Mutating a minibinder against a Sulfolobaceae monooxygenase

The target is an antibiotic biosynthesis monooxygenase from Sulfolobaceae.

Target sequence, possibly a single domain: MVSAIITYKVKSEKIKDFEEKAMAMIGLLRKNAKGLNDIKLYRNVEDFTEYIIYMEWENITELMEFPFYSYFKDIMEYGSKNVLIEKPKLRILG

Starting binder sequence: NELFEFDFENGGRMDVAVEVTLTSKGGQIVTVTFTLDVLFPKDSDDPEEKKKAEKFKRRFIRVMLRLSRKARRIARRRVRALNQ

In silico complex, binder last:
């Protein structure tokens, strides 16, 4: 079992757009990702532009594969151009 | 609006970190982190580009596994020293 966190900083005028895309990505990961055991979206109550996606995976190898899924890359490209202030940060908690 | 906007090149860029945190007997926290700035390859219909992307994926996974083991080894060594 391995945990991972993706941290996002979102443009304040794009909050709704981010939440829609994040929930779409989560839905696709739940349906298609091998080894995904849990995934949740959190917002920082002290800074509404900051979000975390928390994930639990069976192992680090299956975790490392998700950034290569076509739908993940498509959503990330859309986010970097339209929604995010900075590139996402993926932390793998081993 | 005059906010600073950063338009990231190749929207597949992400900081990827492996982080190991251990706690000593005395409650001291040891954290070891390795961070990579990764540009994930774009999808392509070109067979040669697909082959390169698959090689990148295998190398990436191998490197991340190696860094995970190294981070854990370092963290365990530091905790053992603290437990002395």

All structures here come from modelling, and every effect on binding is predicted from them rather than measured.

1. What does D15N+V16A+F60L do to the starting design? Prediction: A large loss, so the start remains the running best. On the binder's first strand, D15 forms a salt bridge with target K87 and V16 rests against target L90, while F60 on the helix meets target M64 and F68. The candidate cannot be placed reliably on the target. Removing a charge while shrinking two hydrophobic side chains may cost too much, but no single mutation can be blamed.

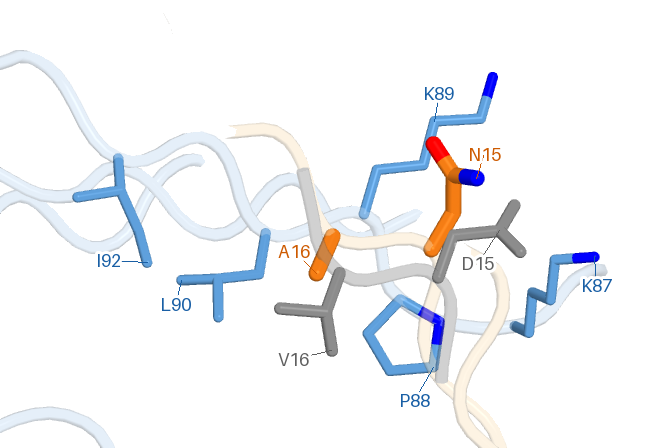
D15N and V16A near target K87, K89 and L90, with old side chains gray, new ones orange and target residues blue. In every panel, a dashed line is a polar contact in that particular model; some don't hold up in repeat predictions, and the text doesn't count them.

2. How does D37S fare on the second strand? Prediction: It is expected to hurt and is dropped. The aspartate makes a salt bridge with target K87, whereas serine offers that lysine a hydrogen bond. A charged partner seems to suit it better than a neutral hydroxyl.

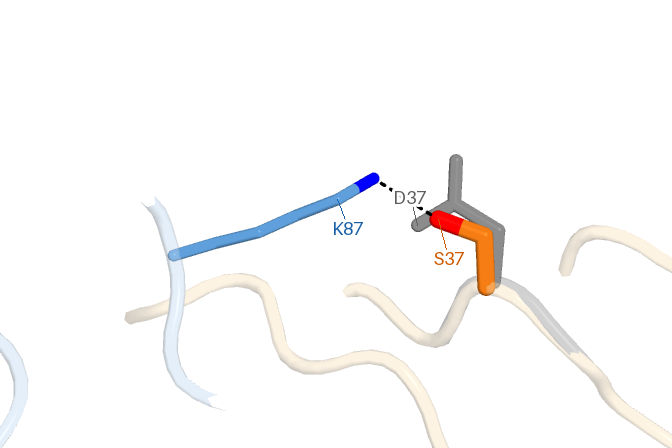
D37S beside target K87.

3. What happens with K57Y in the helix? Prediction: It is computed to be strongly unfavorable, and lysine stays. Binder K57 lies against target E65 and F68, where a flexible chain with a positive tip can suit both an acid and a ring. Tyrosine is neutral and bulkier, but the candidate has no dependable bound structure, so the cause is uncertain.

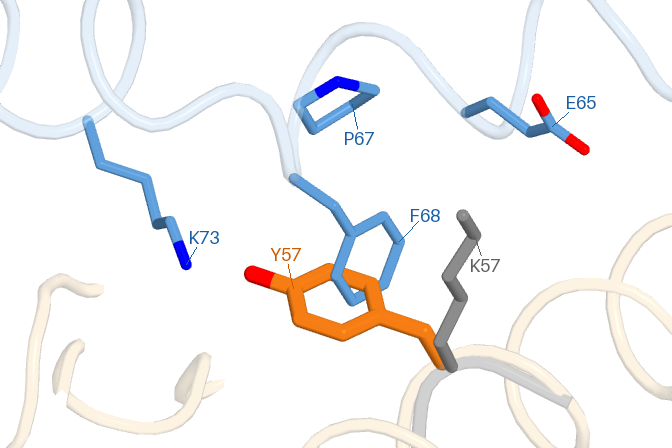
K57Y laid onto the earlier design's pose, with target E65, P67, F68 and K73.

4. What about I61F, one helical turn along? Prediction: A gain, and this becomes the running best. Isoleucine touches only target M64, while phenylalanine spreads across target T61, M64, E65 and F68. Binder K57 also forms a salt bridge with target E65, and binder D43 no longer sits near the like-charged target D74. The broad ring probably covers this helical surface more fully.

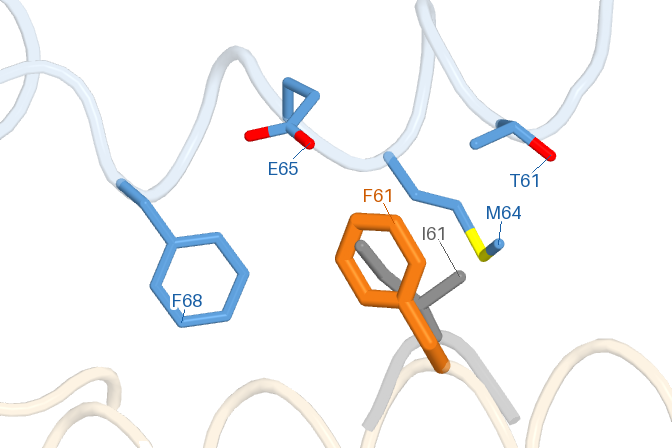
I61F with target T61, M64, E65 and F68.

5. Does E9D make a difference? Prediction: Essentially none, and it is not carried forward. Neither acid holds a lasting contact with the target from this binder loop, so shortening the side chain has little to disturb.

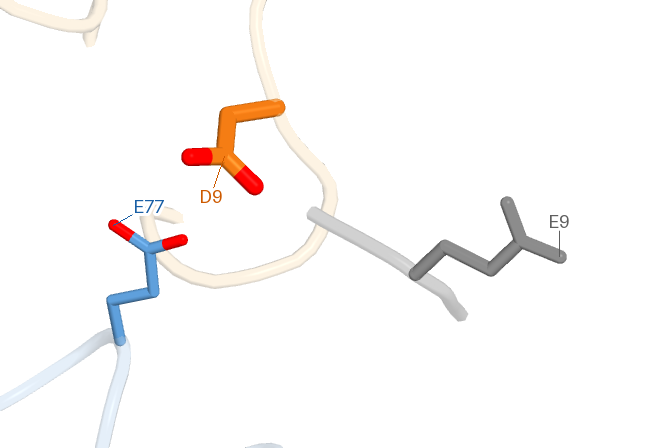
E9D and target E77, with the old binder laid onto the new pose.

6. What follows from E19R on the first strand? Prediction: A large loss, so glutamate is retained. Binder E19 forms a salt bridge with target R91. Arginine keeps the backbone hydrogen bonds to target I92 and G94 and the contact with target L93, but sets a positive charge beside R91. Repulsion is the likely cause.

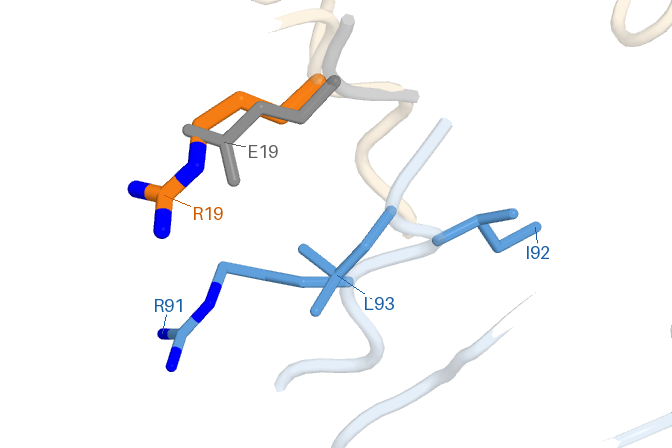
E19R with target R91, I92 and L93.

7. How does the design respond to A17I? Prediction: It stays about level, and the running best keeps alanine. Both residues hydrogen-bond through the backbone to target L90 and I92 and touch target R91. Isoleucine also reaches target K89, but that extra contact along the paired strands brings no clear benefit.

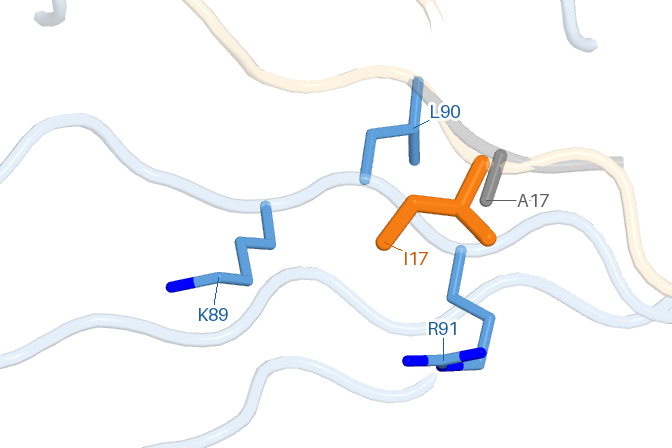
A17I alongside target K89, L90 and R91.

8. What is the effect of R13Y on the first strand? Prediction: It is computed to be unfavorable and is set aside. Arginine lies along target K87, whereas tyrosine contacts target M76 instead. The long, flexible side chain appears to fit better here, even though its neighbor is also positive.

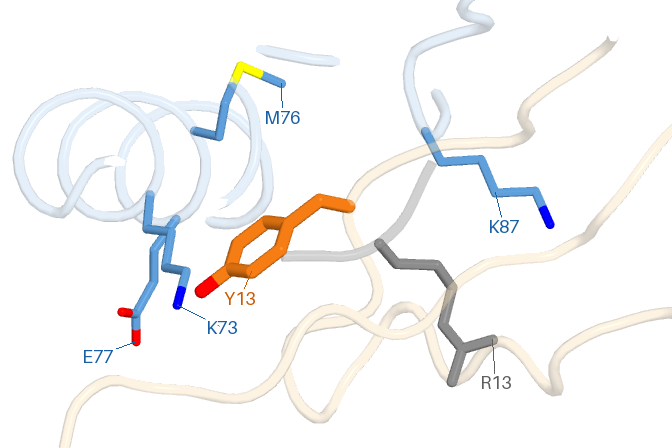
R13Y among target K73, M76, E77 and K87.

9. Where does K42G leave the design? Prediction: It is expected to help and joins the running best. This loop lysine only grazes target K73 and E77, and glycine just brushes K73. The contacts do not explain the gain: binder M14 loses target P67 and L90, binder P41 loses a hydrogen bond to target K73, and binder D43 again approaches target D74. Glycine may relax the loop, or removing a positive charge near target K73 may matter.

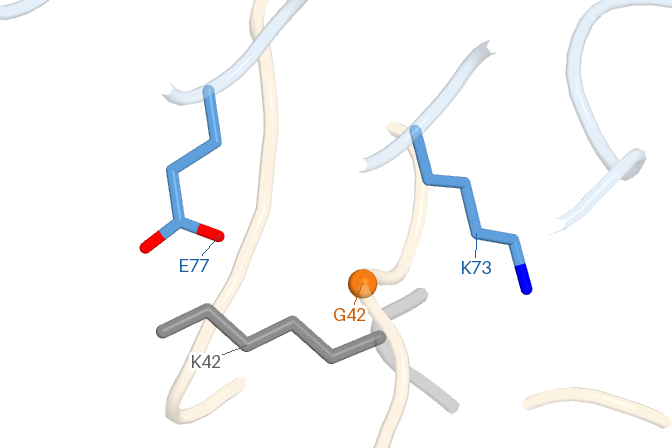
K42G near target K73 and E77.

10. What comes of A17I+D43N+F60Y? Prediction: A gain, and all three mutations enter the running best. In the binder loop, N43 gives up aspartate's salt bridge to target K73 but still touches it, hydrogen-bonds to the backbone of target S70, and replaces an acid-to-acid approach to target D74 with a hydrogen bond. Binder I17 adds target K89, Y60 keeps the contacts with target M64 and F68, and binder M14 regains target L90. Since A17I alone is neutral in candidate 7, relief of repulsion at target D74 is a plausible explanation, though neither D43N nor F60Y is tested separately.

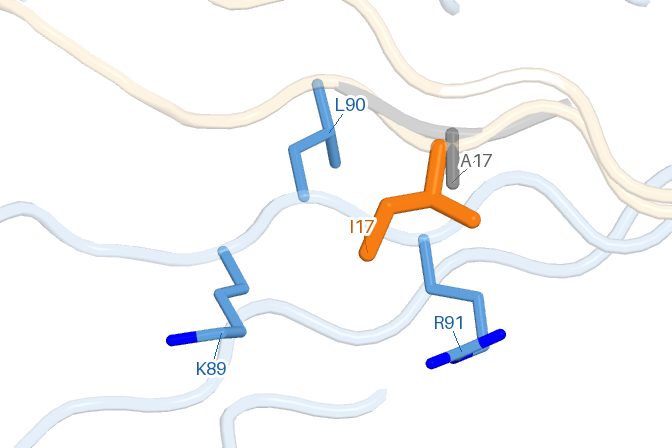
A17I with target K89, L90 and R91.

11. Does D15E shift the outcome? Prediction: No appreciable change, so aspartate stays. Glutamate preserves the backbone hydrogen bonds to target P88 and L90 but loses the salt bridge to target K87. Meanwhile binder M14 picks up target P67, and binder I17 parts from target K89. These shifts may cancel, or this salt bridge may be dispensable.

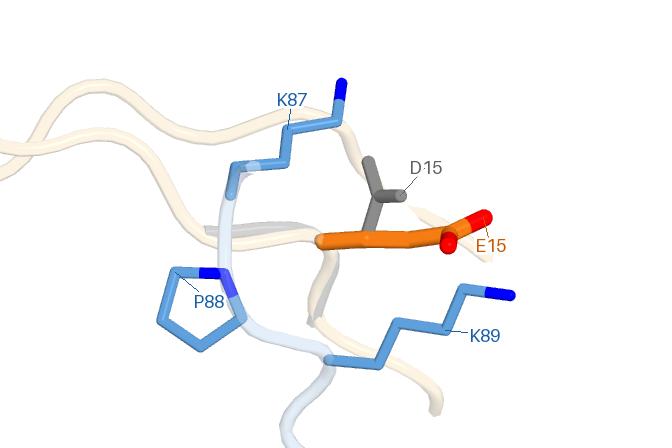
D15E next to target K87, P88 and K89.

12. How does P41R turn out at the end of the second strand? Prediction: A loss, and the running best is unchanged. Proline sits against the ring of target F68, while arginine leaves it and only skims target K73. Both the nonpolar contact and proline's rigid backbone could be useful here.

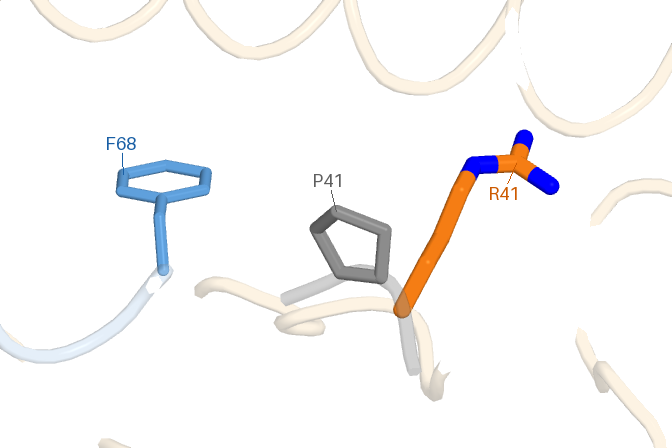
P41R beside target F68.

13. What does E19D+F61Y+S68E bring? Prediction: Roughly a tie, and none is adopted. Binder D19 keeps the salt bridge to target R91 but loses target L93, and binder T21 gains a backbone hydrogen bond to target G94. On the helix, Y61 still covers target T61 and M64 and adds hydrogen bonds to target T61 and E65, while E68 settles against target I60, which serine scarcely reaches. The new polar contacts may only repay the cost of shedding water, or the mutations may offset one another.

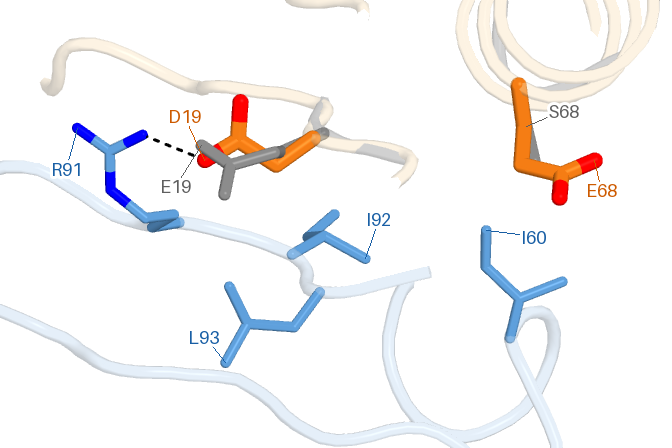
E19D and S68E with target I60, R91, I92 and L93.

14. Does R72Q matter, farther along the helix? Prediction: The effect is about neutral, and arginine remains. In the running best, R72 has only a glancing contact with target G94, and glutamine has no persistent partner. This position seems peripheral to the interface.

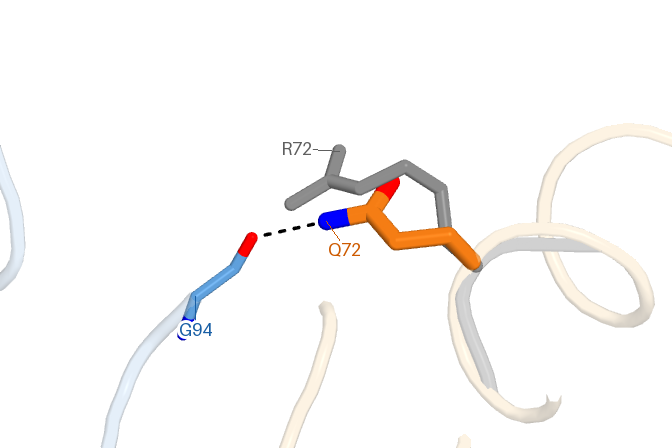
R72Q near target G94.

15. How does R13D+V16W+I17S compare with the running best? Prediction: It is expected to hurt greatly and is discarded. On the binder's first strand, D13 has only faint contact with target K87, and S17 keeps its backbone bonds but no longer lies against target K89 and R91. Binder W16 extends beyond target L90 to M64, F66, P67 and I92. So large a ring may crowd the interface despite touching more of it, although the three effects cannot be separated.

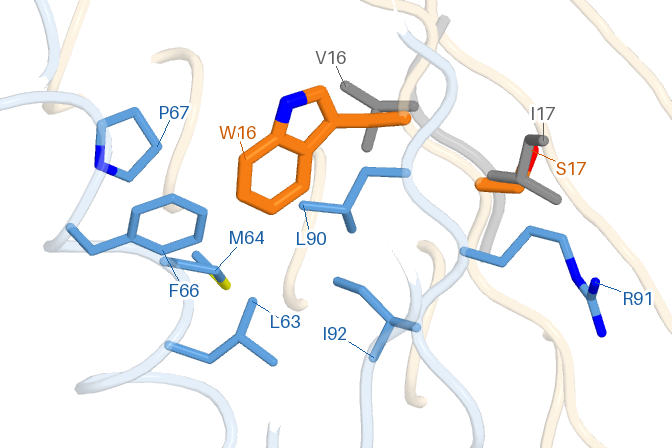
I17S and V16W with target M64, F66, P67, L90, R91 and I92.

16. What changes with R13K? Prediction: Very little, and the running best stands. Lysine rests along target K87 as arginine does, and binder M14 gains contact with target P67. Set beside the tyrosine and aspartate candidates, this suggests that either long, basic side chain suits the position.

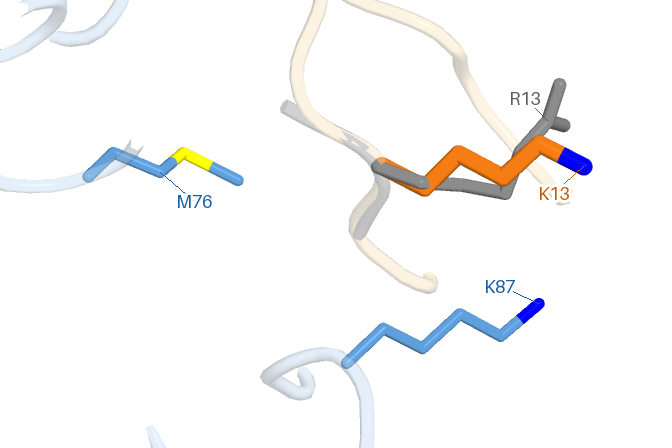
R13K with target M76 and K87.

17. What is the result of E19Q? Prediction: Neither a gain nor a loss, so glutamate is kept. Glutamine trades the salt bridge to target R91 for a hydrogen bond and preserves the strand pairing, while binder F40 gains target M76. Together with E19R and the candidate containing E19D, this implies that a compatible polar partner for target R91 is enough and a negative charge is optional.

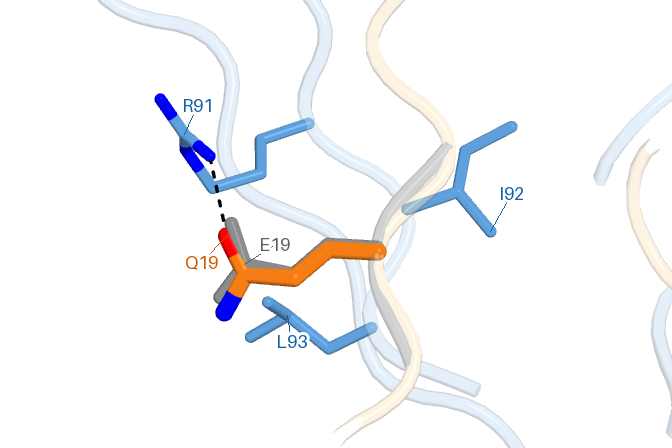
E19Q alongside target R91, I92 and L93.

18. How does V16R play out on the first strand? Prediction: A large loss, and valine stays. Both side chains contact target L90, and the only contact lost is between binder E19 and target L93, which hardly accounts for the size of the effect. A long, charged residue probably fits poorly in this hydrophobic spot. The candidates containing alanine or tryptophan here also fare badly, though both carry other mutations.

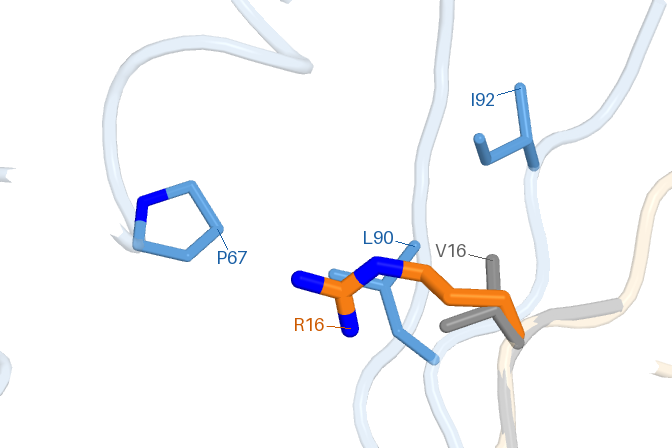
V16R among target P67, L90 and I92.

The best design overall is candidate 10, which carries A17I+K42G+D43N+F60Y+I61F. It shows a large predicted gain over the start, and its interface is modelled with confidence.

Its sequence: NELFEFDFENGGRMDVIVEVTLTSKGGQIVTVTFTLDVLFPGNSDDPEEKKKAEKFKRRYFRVMLRLSRKARRIARRRVRALNQ

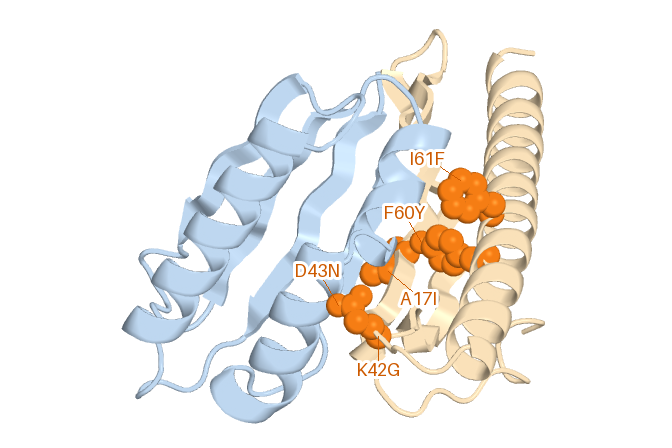
The whole final complex, with the target pale blue, the binder pale orange and side chains that differ from the start as orange spheres.

What does this target want from a binder? The predictions favor a strand whose backbone, at binder positions 15, 17 and 19, pairs with the target from P88 to G94. Along it they favor a long, basic residue at 13, a compact hydrophobic one such as valine at 16, and an acid or glutamine at 19 facing target R91. Either acid serves at binder position 15, while on the second strand aspartate at 37 is preferred to serine opposite target K87.

Against the target's helices, the modelled interface is largely nonpolar. Binder M14 meets target F72 and M76, binder F40, P41, F56 and Y60 gather around target F68, and an aromatic ring at binder position 61 covers target T61 and M64, with binder K57 pairing with target E65. The favored binder loop has glycine at 42 and asparagine at 43, although N43, like I17 and Y60, is supported only as part of a combination.

The predictions argue against arginine at binder positions 16, 19 and 41, and against tyrosine at 13 or 57. They also caution against choosing a side chain simply because it touches more of the target, since its size and charge must suit the spot as well.